# Designing a minibinder for the anaerobic ribonucleoside-triphosphate reductase-activating protein

This site on the bacterial anaerobic ribonucleoside-triphosphate reductase-activating protein posed a mixed chemical problem. It consisted mostly of loops, with hydrophobic side chains scattered among charges and backbone groups, so a binder had to cover greasy surface without stranding polar atoms. All structures and outcomes here were computed by a prediction model, and none was measured in a laboratory.

Target sequence: MYYGNIKKTDIANGTGVRVSLFVSGCRRHCKDCFNSETWDFCYGNEFTDDTMNEIITAMDKEYIKGFSLLGGEPFEKENRMAVQYILKTIKEHFPNKTVWCYSGFTFEELVGECEDILKYIDVLVDGAFVAEKKNLKLKFRGSENQRIINVKKSLEDKTVTELTEGEYDEY

Starting binder: GDFEIYKEVMLERMAEVIGELFALFKKLGLTSAEDYADFLAFIEPFAELAFERIEDFERFGKPSDGFFQN

Co-folded model of the target and the binder:
């Protein structure tokens, strides 16, 4: 798996200060995508054990609230094994820190095949970016169709439970 | 326009993050005058990052770090 960037003090892609990994690879052709360079599955650097250690080291600070996974598409088939390993490793090292994930796939599209990855995610921001619904006033979303989802509760209830502004601040 | 909206969002986001860091600071029991001075120095780089993102949006017309992808 390749990645385009690691942000060690990200304030834009989830609550608090977060470590963010921008994975490469996306087959979606969203108009006006903010990260079109990450469509290429070989963009940037190869993710290795040294990369995983870099993330762990960056997260091992009291001011880091959690980890955010985004970029291209974390749930592209090429990325799924590495993503599962990364999220499992983070939860093992930091069980009290939160995981946010951004995906152009919906929760409903992912739950059938990807529950073994979803179980490591606290908050899923789902849905493709839709330029006609762009709204820069939205927190942690680019377009109005996207949802902020409580993954654990949604898996338990077998239906989507969205988080409101007061609720996702806890994650 | 879009720049003014983005600037407002980023400034609000910065204020929220500073408030969360201050709450953590107090939870750790760091309340002396020296501790508050240390806190102010600690948050300065986060403020600088927010201002850099605002400037990048002004120059390029879009978020610089792939804000809200896919």
């Amino acid at each position: 798996m390749y990645y385009g960037n690691i942000k060690k003090t990200d304030i834009a892609n989830g609550t608090g200060v977060r470590v963010s990994l921008f994975v490469s690879g996306c087959r979606r052709h969203c108009k006006d995508c903010f990260n079109s360079e990450t469509w290429d599955f070989c963009y940037g650097n190869e993710f290795t054990d040294d990369t995983m250690n870099e993330i762990i080291t960056a997260m091992d600070k009291e001011y880091i609230k959690g980890f955010s996974l985004l970029g291209g598409e974390p749930f592209e088939k090429e990325n799924r094994m590495a993503v599962q390993y990364i999220l499992k490793t983070i939860k093992e090292h930091f069980p009290n820190k939160t995981v946010w994930c951004y995906s152009g796939f919906t929760f409903e599209e992912l739950v059938g095949e990807c529950e073994d990855i979803l179980k490591y995610i606290d908050v899923l921001v789902d849905g493709a970016f839709v330029a006609e619904k762009k709204n820069l006033k939205l927190k942690f979303r680019g377009s109005e169709n996207q949802r902020i989802i409580n993954v654990k509760k949604s898996l338990e209830d077998k239906t989507v439970t969205e988080l409101t502004e007061g609720e996702y601040d806890e994650y | 326009g879009d720049f003014e909206i983005y600037k407002e969002v980023m400034l609000e986001r910065m204020a929220e993050v500073i408030g969360e860091l201050f709450a953590l600071f107090k939870k750790l029991g760091l309340t002396s005058a020296e501790d508050y001075a240390d806190f102010l120095a600690f948050i300065e780089p986060f403020a600088e990052l927010a201002f850099e993102r605002i400037e990048d949006f002004e120059r390029f017309g879009k978020p610089s770090d792939g804000f809200f992808q896919n």

The 70-residue binder met the target with two helices and a C-terminal loop. Each step was compared with the parent sequence, meaning the best design up to that point.

## The middle of helix 1

The first swap, M10->Y, replaced a binder methionine that rested against target I11. Predicted binding was unchanged, so the parent sequence stayed. Tyrosine kept the I11 contact, while the binder's distant N70 gained a hydrogen bond to the backbone of target Y102 and contact with S103, to no evident benefit.

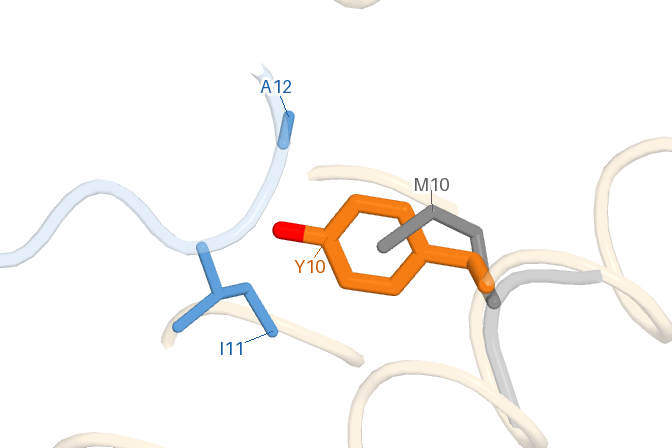
M10->Y beside target I11 and A12, with the old side chain gray, the new one orange and target residues blue. Dashes in these pictures mark polar contacts in a single prediction; the discussion ignores those that don't recur across predictions.

E20->I removed a glutamate that hydrogen-bonded to the backbone of target G16. The swap was predicted to be tolerated but was not kept. Isoleucine only grazed G16, suggesting that the bond had been worth little.

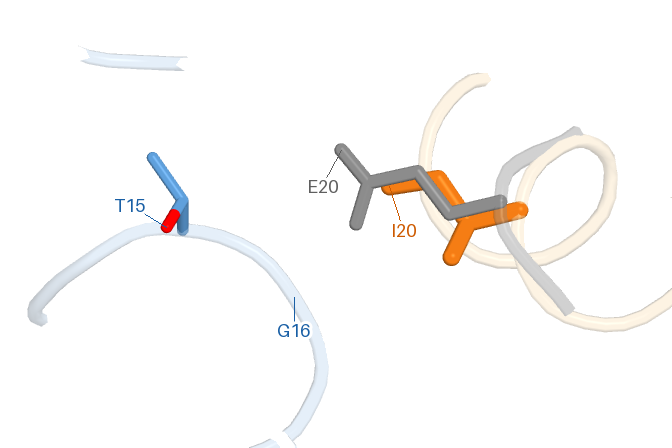
E20->I beside target T15 and G16.

M10->V put a short, branched side chain in place of the methionine touching target I11. The prediction stayed level with the parent sequence. Valine made no lasting contact, so this packing appeared dispensable.

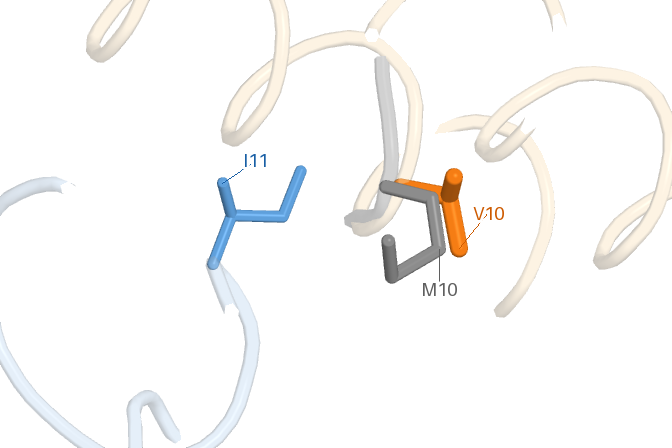
M10->V near target I11.

## The C-terminal loop

D65->E lengthened an aspartate that brushed target K7, F22 and N35. It came out neither ahead nor behind in the prediction. Glutamate hydrogen-bonded to target N5, made a backbone hydrogen bond with K7 and lay against F22, while binder G66 gained a backbone hydrogen bond with target N13. Repulsion from nearby target E37 may have offset these gains.

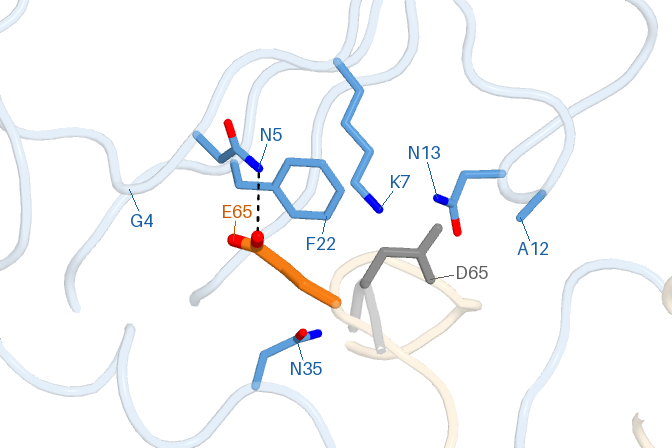
D65->E with target N5, K7, N13, F22 and N35.

K62->L + G66->H changed two loop residues that lightly touched target F34, with the glycine also skimming F22, N35 and L70. The pair was predicted to bind far worse. The model could not place the binder reliably, leaving no contacts to interpret. The loop's shape may have suffered, but neither swap could be blamed alone.

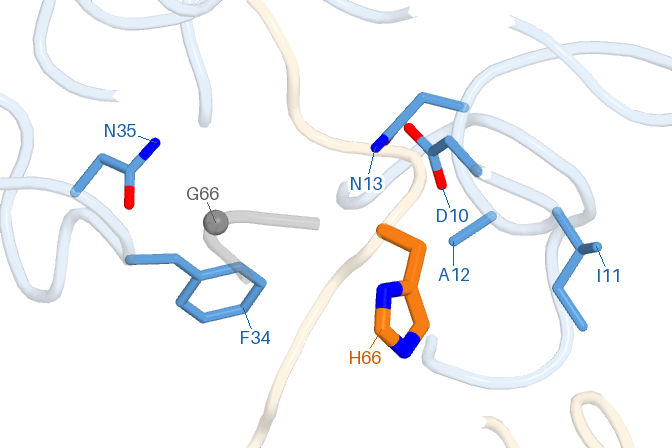
G66->H laid onto the parent's pose, near target D10 to N13, F34 and N35.

## The helices around target I11

In R13->A + A50->K, the helix 1 arginine had hydrogen-bonded to the backbone of target I11, G14 and G16 and leaned on I11 and F140, while the helix 2 alanine had just reached I11. By the model, this variant was far less likely to bind, and no dependable pose emerged. Alanine could not replace arginine's hydrogen bonds, and lysine may have crowded I11. Either could have been responsible.

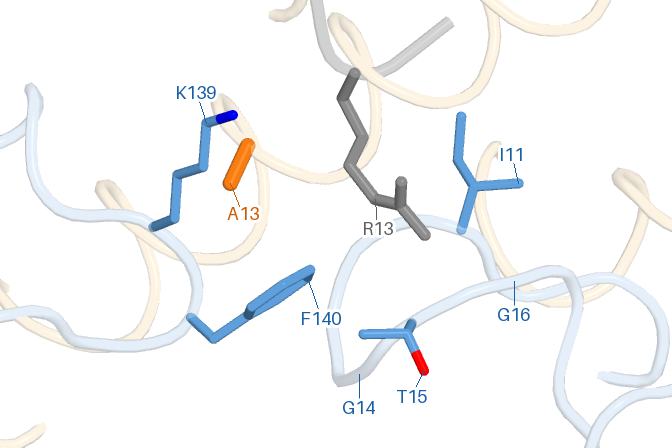
R13->A laid onto the parent's pose, with target I11, G14, G16 and F140.

## The loop and helix 1

G66->Y put a ring on the loop position that skimmed target F22, F34, N35 and L70. Predicted binding held steady. Tyrosine lay against target K7, so position 66 apparently did not require glycine, and bulk there was a poor explanation for the earlier paired result.

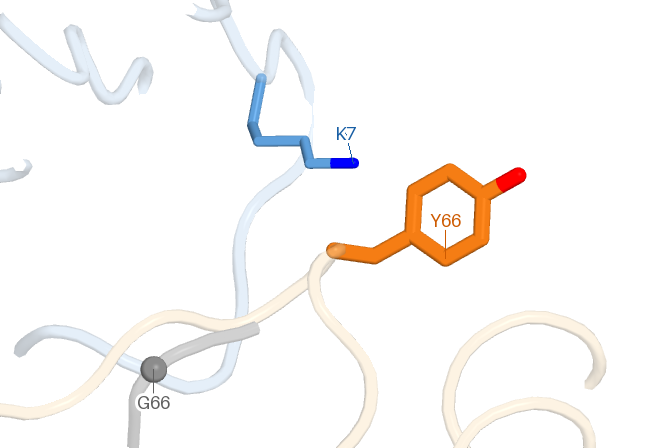
G66->Y beside target K7, with the old binder laid onto the new pose.

M10->Q offered a polar replacement for the methionine on target I11. It was predicted to be tolerated, without advantage. Glutamine found no steady partner, and binder F67 moved from target A12 to Y102 and R141. Position 10 thus seemed indifferent to quite varied chemistry.

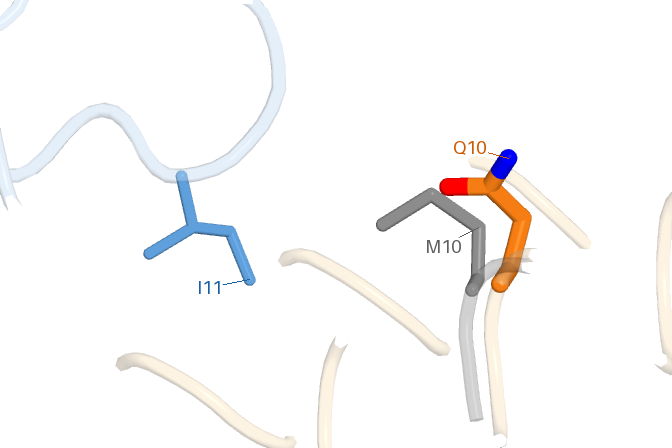
M10->Q near target I11.

N70->R altered the binder's terminal residue, which loosely touched a stretch of target including R28, G72, Y102 and F129. Predicted binding was unchanged, and the starting design remained the parent sequence. The pose shifted and arginine held no stable contact, suggesting that the terminus was not an anchor.

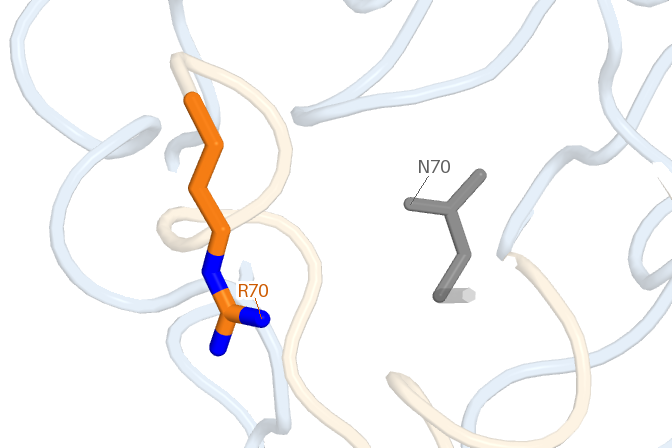
N70->R with the old binder laid onto the new pose and no target residue close enough to draw.

F25->N + F67->Y replaced a helix 1 phenylalanine without a steady target contact and a loop phenylalanine resting on target A12. The pair came out ahead in the prediction and became the parent sequence. Binder N25 had no regular partner either, but Y67 kept A12, reached target Y102, F140 and R141, and made a backbone hydrogen bond with N13. Better loop seating may have helped, as may removing the ring at 25; this step did not separate them.

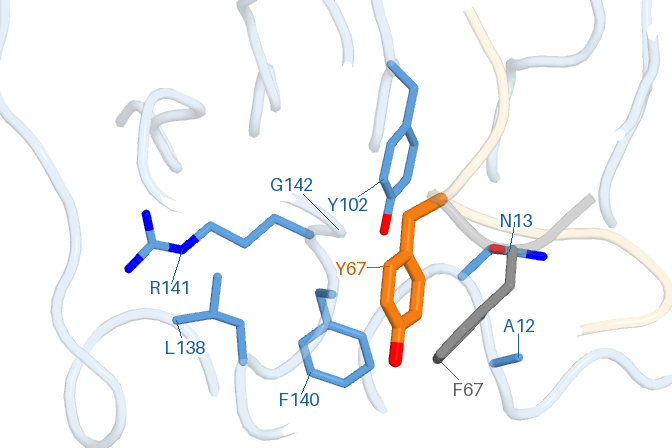
F67->Y among target A12, N13, Y102, F140 and R141.

D65->N neutralized an aspartate that now formed a salt bridge with target K7 and touched F22. Predicted binding was probably reduced, and the swap was dropped. Asparagine merely brushed target E37, the pose shifted, and binder Y67 lost target A12, N13 and F140. Since glutamate had been tolerated earlier, a negative charge here may have helped position the loop.

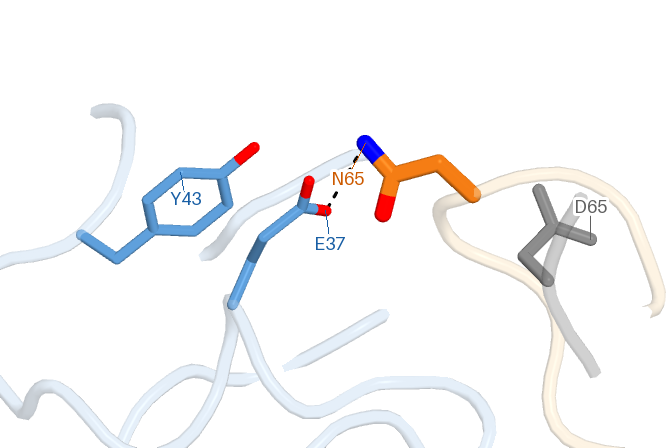
D65->N near target E37 and Y43, with the old binder laid onto the new pose.

## Helix 2 and the adjoining loop

F46->V shrank a helix 2 residue lying against target T9, V17 and Y63. Predicted binding was greatly improved, and the swap was carried forward. Valine kept T9 and V17 but released Y63, which now packed against and hydrogen-bonded with binder N25 while parting from binder L24. Binder M10 regained target I11, binder E12 lost a salt bridge with target K139, and binder R53 no longer sat near the like charge of target K7. The smaller side chain plausibly let both helices settle more comfortably.

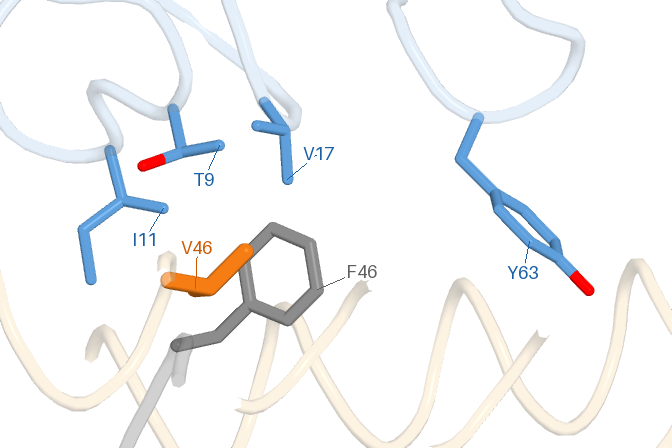
F46->V with target T9, I11, V17 and Y63.

E52->Q + K62->A removed two charges, a helix 2 glutamate paired with target K7 and a loop lysine lying on target F34. The prediction showed no real difference, so the parent sequence stood. Glutamine lost the salt bridge while alanine still touched F34, suggesting that neither charge was essential.

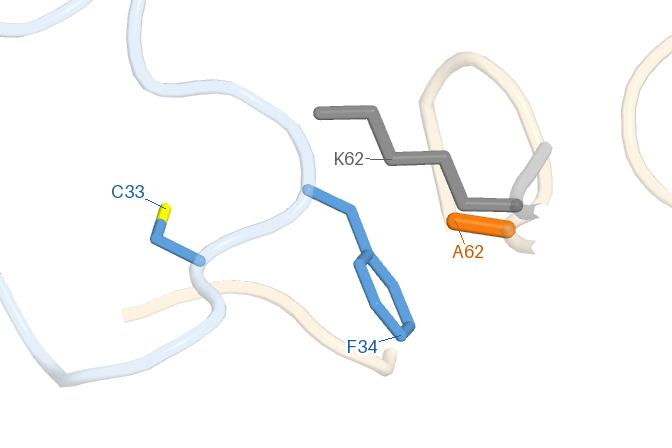
K62->A beside target C33 and F34.

Y67->L exchanged the loop tyrosine that contacted target A12, N13, Y102, F140 and R141. The variant was predicted to bind about as well, and tyrosine stayed. Leucine retained only A12, a reason for caution in crediting the earlier paired gain to tyrosine's extra contacts.

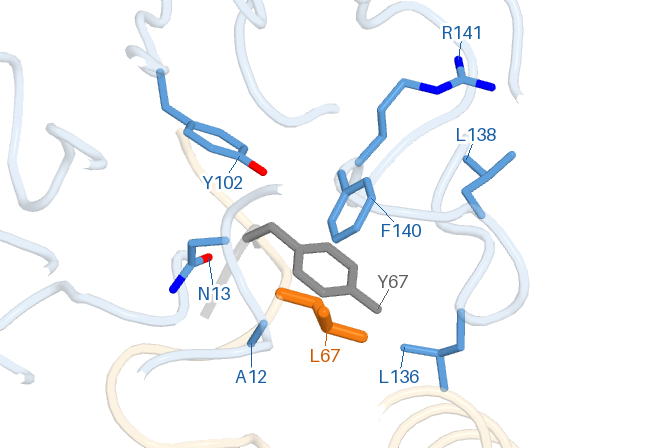
Y67->L among target A12, N13, Y102, F140 and R141.

## The patch around target V17 and Y63

L21->P replaced a helix 1 leucine touching target Y63. It fell far behind the parent sequence in the prediction. Proline made no lasting contact, binder R13 lost its hydrogen bonds to target G14 and G16, and binder N25 lost its bond to Y63, although binder D65 gained contact with target K7. Lacking a backbone NH, proline likely distorted the helix.

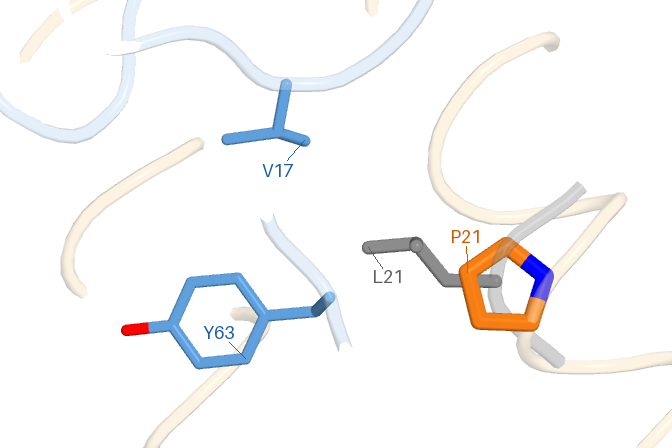
L21->P near target V17 and Y63.

F39->L trimmed a helix 2 phenylalanine that also touched target Y63. This swap was predicted to be advantageous and entered the parent sequence. Leucine kept the Y63 contact, and binder L21 now reached target V17. Reduced bulk may again have allowed a closer fit.

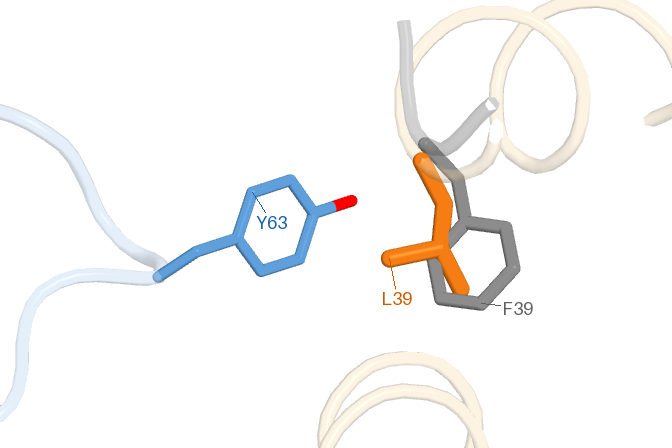
F39->L beside target Y63.

V17->F enlarged the binder's helix 1 valine, which sat against target I11 and G16. Predicted binding was sharply reduced, and the swap was discarded. The ring touched target I11 and V17, and binder D65 gained target K7. However, binder R13 lost its bond to target G16, binder L21 lost target V17, and binder R53 lost target A12. The ring probably wedged its neighbors away.

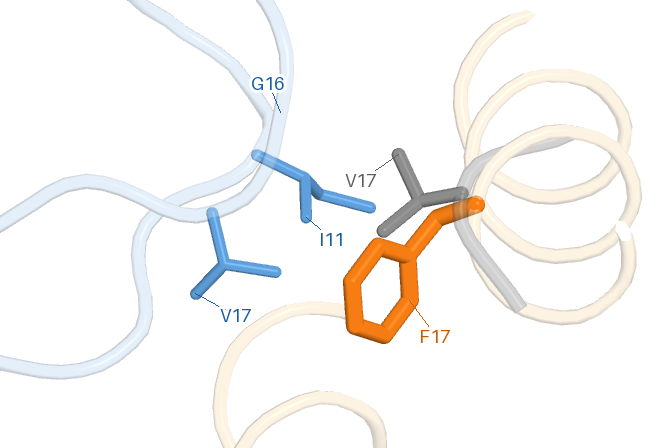
Binder V17->F with target I11, G16 and V17.

## The whole interface

The best design carried F25->N + F39->L + F46->V + F67->Y. It was predicted to bind far better than the start, with a confidently modelled interface.

Final binder: GDFEIYKEVMLERMAEVIGELFALNKKLGLTSAEDYADLLAFIEPVAELAFERIEDFERFGKPSDGYFQN

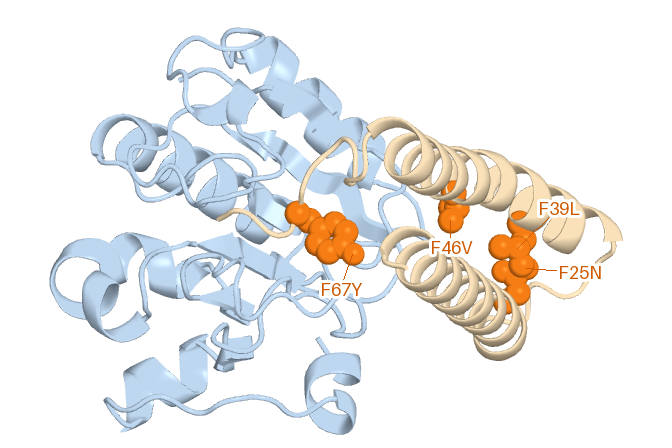
The final complex, with the target pale blue, the binder pale orange and side chains that differ from the start as orange spheres.

The predictions favored an intact helix 1 presenting arginine at binder position 13 to the backbone of target I11, G14 and G16, although that arginine was never changed alone. Across target T9, I11, V17 and Y63, they favored modest aliphatic side chains: valine at binder positions 17 and 46, and leucine at 21 and 39. Binder N25 supplied a polar partner for target Y63. Binder F42 and the salt bridges from binder D2, E16 and R53 to target K134, K139 and D10, respectively, also featured in the modelled interface but went untested.

In the binder's loop, the predictions leaned toward an acid at 65 and accepted tyrosine or leucine at 67, while binder positions 10, 20 and 70 tolerated the swaps tried. They argued against phenylalanine at 17, 39 or 46, proline at 21, and the pairs R13->A + A50->K and K62->L + G66->H. Overall, they favored side chains small enough to let their neighbors reach the target.